A binder for this site on the chemotaxis protein methyltransferase CheR, from Burkholderiales, faces a problem of mixed chemistry. Leucine, valine and isoleucine share a largely helical surface with serine and several acidic residues, so covering the greasy side chains means coming close to groups that prefer water.

Target sequence: MSKPKRILVADDNRDAADSLAVVLEICGHETCVAYDGQQAVELAEEFGPDIVILDINMPVMDGYEAARSLRHLAGERLVLVAVTGVPMSETREKAADSGFDVHFTKPVELRDLEDAMRVK

Starting minibinder, 65 residues: SPSREERIEIIVRKAVELIKKRRAERGLSDEEYDKLIEEAVKWIAEMFDPSDIEEIAEDFKKYLQ

The two are predicted to dock like this:
């Protein structure tokens, strides 16, 4: 069993965000859920996550804007994971420029998320 | 040590508790609640074996009543 992490999940698809949070809690992690990028940034300050999993396409503040704010707030210790519904060729450079450490195309597998949590 | 069926039951019962708590906290509609259950079944099946998805779904129905 890996060390418990504090994980923020941000996705405007509420059932996707909530179900991932449930599964991560079953795995022994503590979770917090946001449904847009602005909410993700605000909750991250209060929650103090080790890992943030962001859907890039969110209303109010997109995942790239959210990632830049989160990187500024938390520095290098935070693991930022991008999840996107568009081809990686369209998002790779912009995700790296926004401070993401790892990115995936939907659908994402639990194993891949667990591996991403161990990046640092 | 617990059998595979016992491990599935333990995980599903925990998932049901967490899903019911989230419904209460978020005020989920019936549609949102059903979608959350459907997605949780898929995630839990990944933890065991995708071929277990029907058994996991049946266990959810049992404990959601």
């Amino acid at each position: 069993m890996s060390k418990p992490k504090r994980i923020l999940v941000a996705d405007d698809n509420r059932d996707a965000a909530d179900s991932l949070a449930v599964v991560l809690e079953i795995c022994g992690h503590e979770t917090c859920v946001a449904y847009d990028g602005q909410q993700a940034v605000e909750l991250a300050e209060e929650f103090g996550p080790d890992i943030v999993i962001l859907d890039i396409n969110m209303p109010v503040m997109d995942g790239y804007e959210a990632a830049r704010s989160l990187r500024h707030l938390a520095g290098e210790r935070l693991v930022l994971v991008a999840v996107t519904g568009v081809p990686m060729s369209e998002t790779r450079e912009k995700a790296a420029d926004s401070g993401f450490d790892v990115h995936f195309t939907k659908p994402v597998e639990l194993r891949d998320l667990e591996d991403a949590m161990r990046v640092k | 040590s617990p059998s595979r069926e016992e491990r599935i039951e333990i995980i599903v019962r925990k998932a049901v508790e967490l899903i019911k708590k989230r419904r209460a906290e978020r005020g989920l509609s019936d549609e949102e609640y059903d979608k959350l259950i459907e997605e949780a079944v898929k995630w839990i099946a990944e933890m065991f074996d995708p071929s277990d998805i029907e058994e996991i779904a049946e266990d959810f129905k049992k404990y959601l009543q």

All structures and binding outcomes here come from computation, and none is measured. Residues belong to the binder unless marked as the target's. At the start, binder helix 1 meets the target between Ile11 and Arg26, and helix 2 between Lys35 and Met47. Each mutant is built on the running best and compared with it, and its changes carry forward only if it ranks higher.

Problem: For the Arg26Ile, Ala40Leu and Trp43Leu mutant, which way does predicted binding move?

Solution: Downward: predicted binding deteriorates. Trp43 originally spreads across target Ser19, Leu20, Val23, Val108 and Leu110, Arg26 hydrogen-bonds to target Tyr35, and Ala40 grazes target Ser19. The mutant cannot be placed reliably. Leucine probably covers less surface than the tryptophan ring, though any of the changes could contribute.

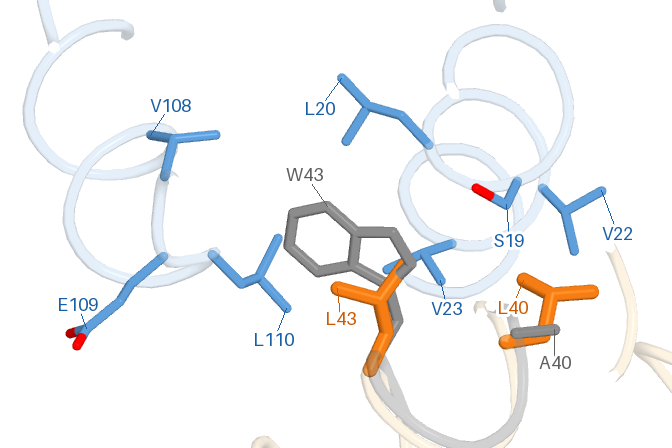
Trp43Leu and Ala40Leu are laid onto the earlier pose, with old side chains gray, new ones orange and target residues, including Ser19, Val23 and Leu110, blue. In every panel, a dashed line is a polar contact in that particular model; only those that persist from model to model count as bonds in the text.

Problem: Would the Ile11Phe, Arg22Phe and Glu39Asp mutant be preferred over the running best?

Solution: No, the running best is predicted to bind better. There, Ile11 rests on target Ile26, Arg22 forms salt bridges with target Asp18 and Glu25, and Glu39 lies against target Ser19. Two new rings may fit helix 1's face poorly, but without a dependable model of the complex the cause stays open.

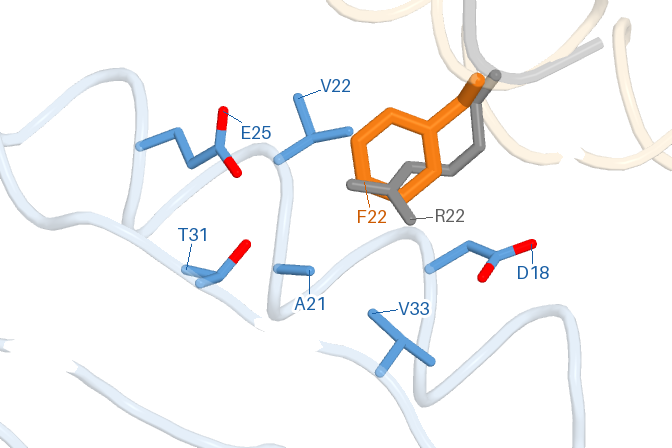
Arg22Phe is shown with target Asp18, Val22 and Glu25.

Problem: If you tried Arg22Met, Ala40Arg and Met47Phe, what outcome would you anticipate?

Solution: A large decline in predicted binding. Methionine cannot keep the salt bridges of Arg22, and a rigid ring replaces flexible Met47 against target Ile26 and Leu110. Arginine may also be too long for Ala40's place beside target Ser19, although the mutant's position is uncertain.

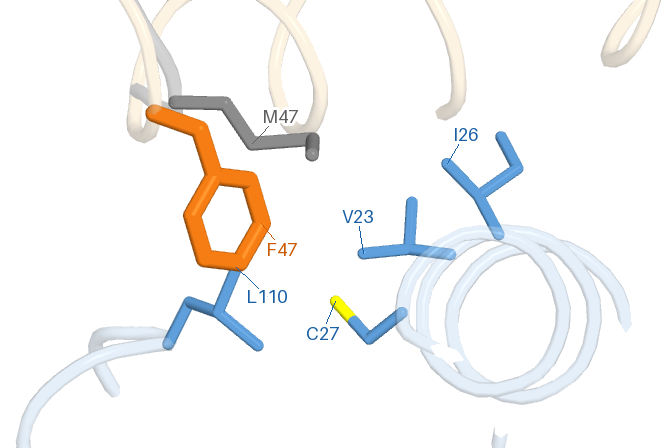
Met47Phe is overlaid on the earlier pose near target Val23, Ile26 and Leu110.

Problem: Should Leu18Ile, Arg22Ala, Lys35Tyr and Leu36Tyr together be considered a gain-of-binding mutant?

Solution: No, it is predicted to lose binding. Beforehand, Leu18 touches target Val22, Arg22 pairs with the target's acids, Lys35 meets target Asp15, and Leu36 covers target Asp18 and Ser19. No convincing complex emerges afterward. Adjacent tyrosines might crowd helix 2 against the target.

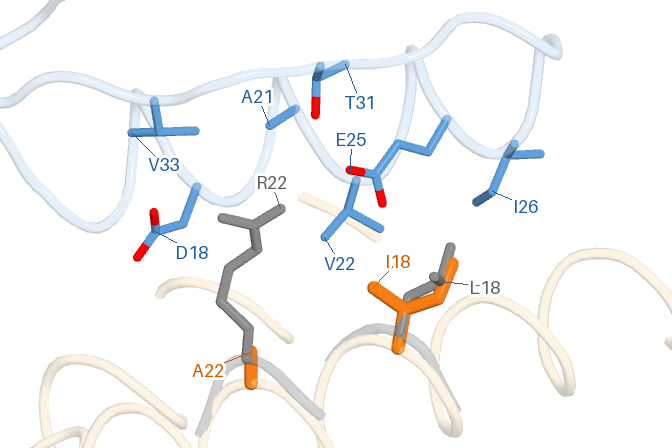
Arg22Ala and Leu18Ile are superimposed on the earlier pose beside target Asp18, Val22 and Glu25.

Problem: Does the Glu39Leu mutant gain or lose predicted affinity?

Solution: It gains predicted affinity and becomes the running best. Leu39, in helix 2, keeps the glutamate's contact with target Ser19 and also reaches target Asp15, while Trp43 acquires a hydrogen bond to target Ser19. This lone change earns the credit, plausibly because it adds packing and removes a negative charge near an acidic surface.

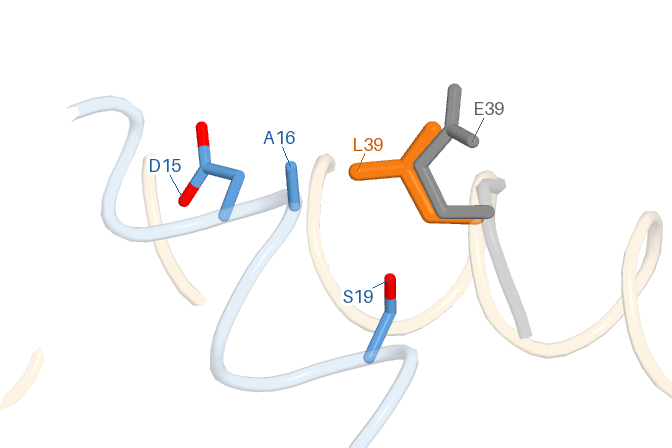
Glu39Leu appears with target Asp15, Ala16 and Ser19.

Problem: Are Ile11Thr, Leu36Val and Met47Ile likely to make the binder stickier?

Solution: Yes, it is predicted to be stickier, and all three carry forward. Thr11 still touches target Ile26, Val36 adds target Asp15 to the leucine's contacts, and position 47 shifts from target Ile26 to target Val23 and Leu110. Glu46 also settles against target Leu110, while Arg22 loses its packing with target Asp18. Helix 2 may sit more snugly, but no single change can be credited.

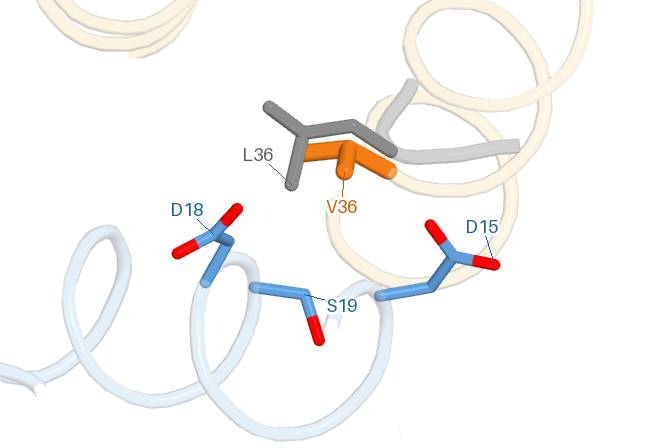
Leu36Val is drawn with target Asp15, Asp18 and Ser19.

Problem: In which direction do Glu32Tyr, Glu46Pro and Ile47Val shift modelled binding?

Solution: Steeply downward, with no trustworthy arrangement of the pair. Tyrosine cannot reproduce Glu32's salt bridge to target Arg14, and valine offers less than Ile47 to target Val23 and Leu110. Proline removes a side chain that hydrogen-bonds to the backbone of target Leu110, and it may distort helix 2.

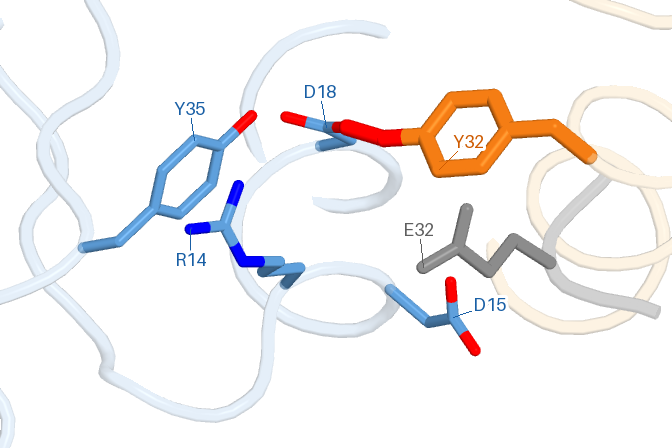
Glu32Tyr is shown near target Arg14, Asp15, Asp18 and Tyr35.

Problem: Would a mutant with Ile19Leu, Arg22Tyr, Arg26Tyr and Leu39Phe be preferred for engaging the target?

Solution: No, the running best binds far better in the prediction. Its Ile19 touches target Val22, Arg22 bonds to target Asp18, Glu25 and Thr31, Arg26 bonds to target Tyr35, and Leu39 covers target Asp15 and Ser19. The mutant finds no clear seat, perhaps because three new rings suit this partly polar stretch badly.

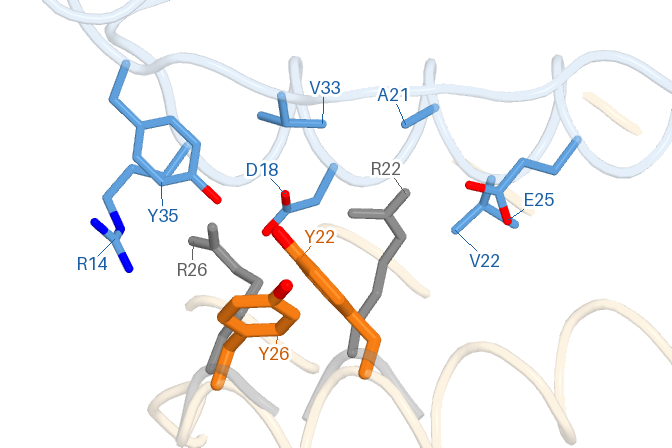
Arg22Tyr and Arg26Tyr are laid onto the earlier pose by target Asp18, Glu25 and Tyr35.

Problem: What would you anticipate from Leu18Tyr, Lys35Ala and Glu46Ser?

Solution: Essentially no change in predicted binding, so none is kept. Tyr18 adds target Ile26 to the leucine's contacts, Ala35 still meets target Asp15, and Ala15 and Tyr33 pick up target Ile26 and Asp18, respectively. These gains seem to offset losses: Ser46 lacks the hydrogen bond to target Leu110, Lys14 leaves target Ile26, and Arg22 and Arg26 each lose a polar link.

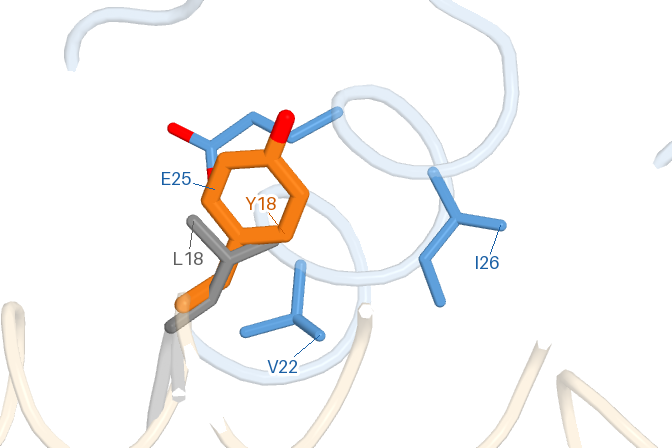
Leu18Tyr appears beside target Val22, Glu25 and Ile26.

Problem: Do Arg26Met, Lys35Asn and Val36Ser make a gain-of-binding mutant?

Solution: No, computed binding falls sharply, and the docking becomes unreliable. Methionine cannot supply Arg26's hydrogen bond to target Tyr35, and serine offers less packing than Val36 does around target Asp15, Asp18 and Ser19. Lys35, which touches target Asp15, seems less important, since the preceding mutant does without it.

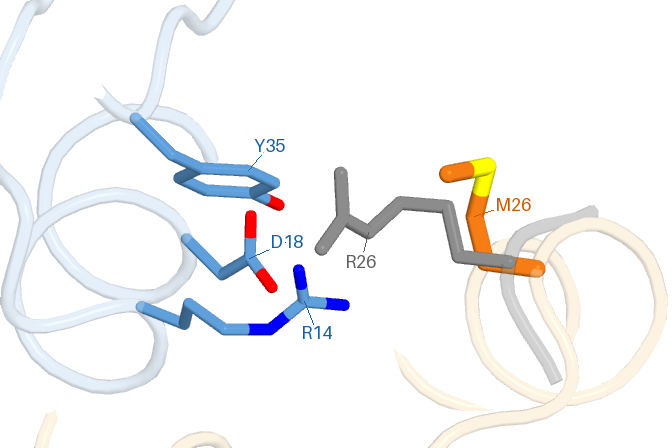
Arg26Met is overlaid on the earlier pose with target Arg14, Asp18 and Tyr35.

Problem: Is predicted affinity gained or lost with Lys14Arg, Leu18Asn and Leu39Ser?

Solution: Much predicted affinity is lost. In the running best, Lys14 leans on target Ile26, Leu18 on target Val22 and Glu25, and Leu39 on target Asp15 and Ser19. Replacing both leucines with polar residues probably strips packing from both helices, though the new contacts cannot be established.

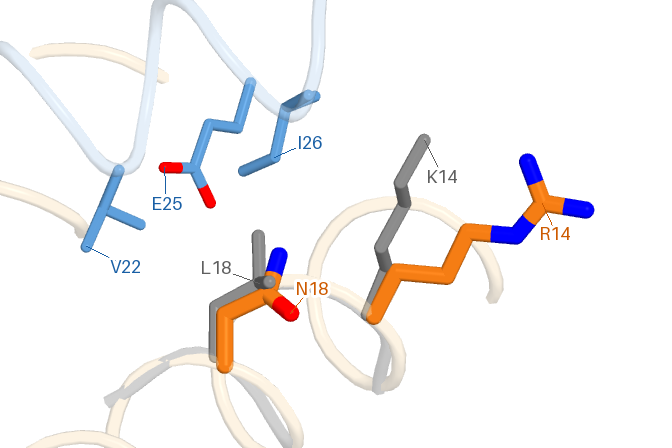
Leu18Asn and Lys14Arg are superimposed on the earlier pose near target Val22, Glu25 and Ile26.

Problem: Is the binder likely to be stickier with Lys14Phe, Glu32Met and Val36Ala?

Solution: No, it is expected to be far less sticky. A ring replaces Lys14 beside target Ile26, Glu32's salt bridge to target Arg14 becomes impossible, and position 36 shrinks opposite target Asp15, Asp18 and Ser19. With no credible bound structure, thinner packing is only one possible explanation.

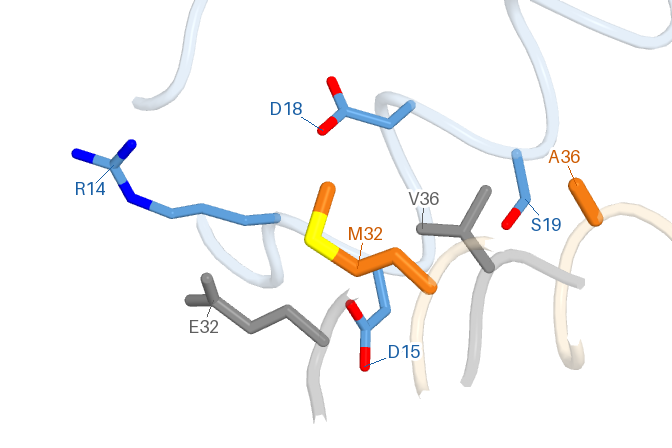
Val36Ala and Glu32Met are drawn with target Arg14, Asp15, Asp18 and Ser19.

Problem: For Ala15Gly, Arg22Ile and Ala40Val, what is the direction of any change in binding?

Solution: Upward: predicted binding improves, making this the running best. Val40 presses against target Ser19 and Val22, where alanine hardly reaches the surface. Ile22 trades the arginine's polar links for packing against target Asp18, so those salt bridges appear dispensable. Gly15, like alanine, only brushes the target. Lys14 gains a hydrogen bond to the backbone of target Glu25, while Trp43 loses its own to target Ser19. Valine may fill a gap, but its effect is not isolated.

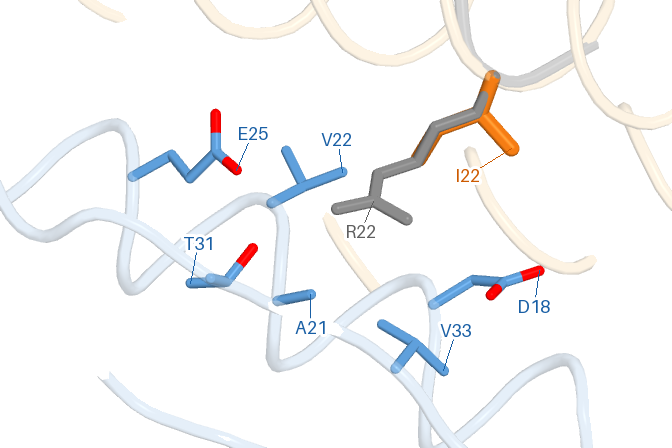
Arg22Ile is shown with target Asp18, Val22 and Glu25.

Problem: Would Gly15Ile, Leu18Glu, Leu39Tyr and Val40Ala be preferred over the running best?

Solution: No, the running best is modelled to bind far better. Alanine gives up Val40's reach, glutamate puts a negative charge where Leu18 meets target Val22 and Glu25, and positions 15 and 39 gain bulk. Repulsion and crowding are both plausible, but the complex is too uncertain to tell.

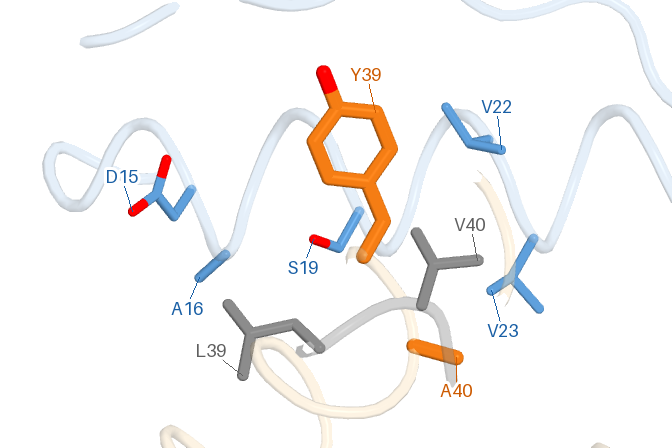
Leu39Tyr and Val40Ala appear near target Asp15, Ser19 and Val22.

Problem: If you tried Ile22Met, Arg26Val, Leu39Lys and Ile47His, what would you expect?

Solution: A steep decline in predicted binding, with no settled placement. Arg26 by now forms a salt bridge with target Asp18 and contacts target Val33 and Tyr35, which valine is unlikely to match. Ile22, Leu39 and Ile47 supply packing, the last against target Leu110, and polar replacements at 39 and 47 may weaken it.

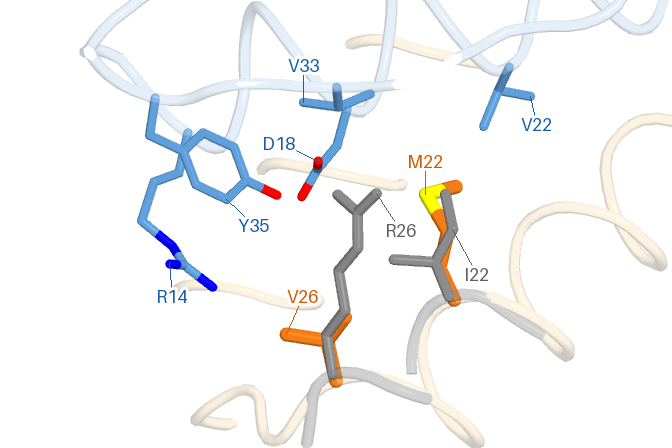
Arg26Val and Ile22Met are laid onto the earlier pose beside target Asp18, Val33 and Tyr35.

Problem: Should the Lys14Gln, Val36Leu, Glu46Gln and Leu64Ala mutant count as a gain of binding?

Solution: Yes, it gains predicted binding and becomes the running best. Gln14 stays on target Ile26 but lacks the lysine's hydrogen bond. Leu36 exchanges target Asp15 for Asp18, and position 64, in helix 3, has no lasting contact either way. Gln46 keeps the backbone hydrogen bond to target Leu110 and adds packing there, while Trp43 regains its bond to target Ser19 and reaches target Leu113. Removing a negative charge near target Glu109 may help, though the changes are tested only together.

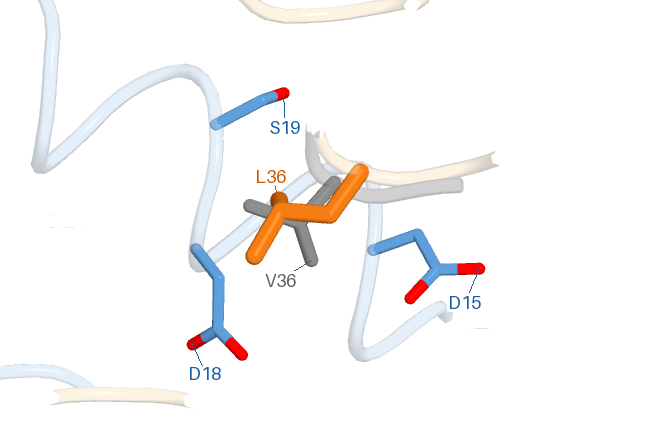
Val36Leu is drawn with target Asp15, Asp18 and Ser19.

Problem: Does the Glu32Asn, Leu36Tyr and Trp43Phe mutant gain or lose predicted affinity?

Solution: It loses a great deal, and its bound geometry is unresolved. Phenylalanine cannot make Trp43's hydrogen bond to target Ser19 and offers less ring to target Leu20, Val23, Leu110 and Leu113. Tyrosine may also overfill Leu36's place by target Asp18 and Ser19. Glu32 only skims target Asp15, making it a weaker suspect.

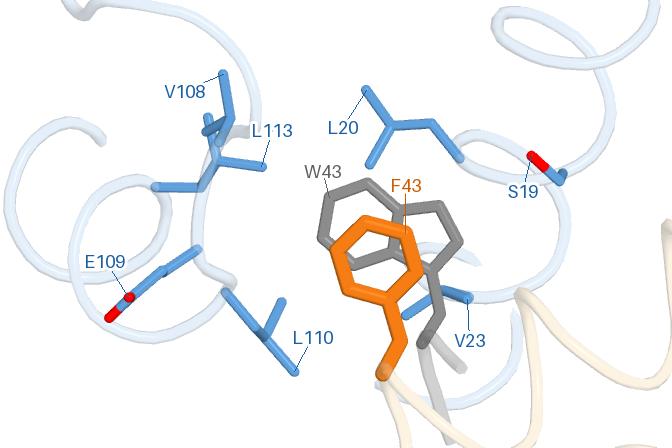
Trp43Phe is shown among target Ser19, Leu20, Val23, Leu110 and Leu113.

Problem: Is Glu54Lys likely to make the binder stickier?

Solution: No, predicted binding is about the same, and the change is dropped. Neither side chain holds a target contact from this helix 3 position, which probably explains why reversing the charge matters little. Lys35 loses touch with target Asp15 at no evident cost.

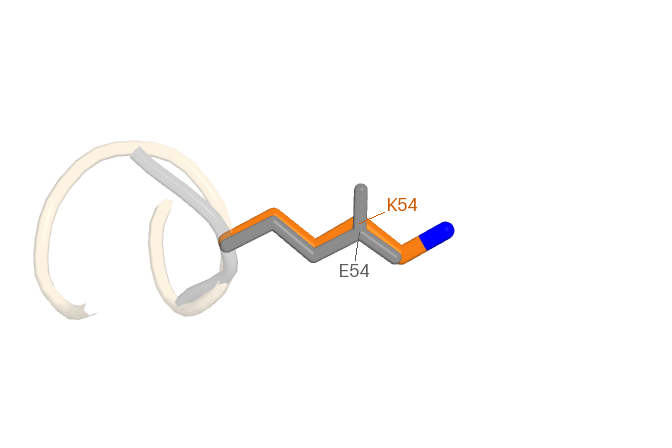
Glu54Lys is shown with no target residue close enough to draw.

The overall best is the mutant that introduces Lys14Gln, Val36Leu, Glu46Gln and Leu64Ala. It ranks far above the start, and its interface is predicted with confidence. In all, it carries Ile11Thr, Lys14Gln, Ala15Gly, Arg22Ile, Glu39Leu, Ala40Val, Glu46Gln, Met47Ile and Leu64Ala, with position 36 back at leucine.

Final sequence: SPSREERIEITVRQGVELIKKIRAERGLSDEEYDKLIELVVKWIAQIFDPSDIEEIAEDFKKYAQ

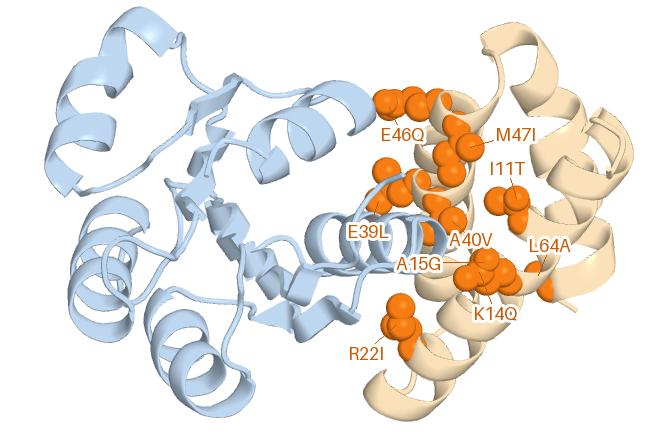
The whole final complex shows the target in pale blue, the binder in pale orange and side chains that differ from the start as orange spheres.

For this target, the predictions favor a tryptophan surrounded by medium-sized aliphatic side chains. On helix 2, Trp43 covers the target's hydrophobic patch and hydrogen-bonds to target Ser19. Leucine or valine at 36, leucine at 39 and valine at 40 gather around that same serine, with Leu39 the only improvement tested alone. At 46, neutral glutamine suits the backbone of target Leu110. On helix 1, Thr11 and Gln14 meet target Ile26, Leu18 and Ile19 cover target Val22, and Ile22 lies against target Asp18, whose charge Arg26 pairs with.

The warnings are less certain, because they all come from combined changes. The predictions disfavor shrinking Trp43, replacing Arg26, putting proline at 46, or placing asparagine or glutamate at 18. Around target Ser19, they favor keeping the fit close and nonpolar, avoiding aromatic or very small residues at 36, aromatic or polar ones at 39, and leucine or arginine at 40.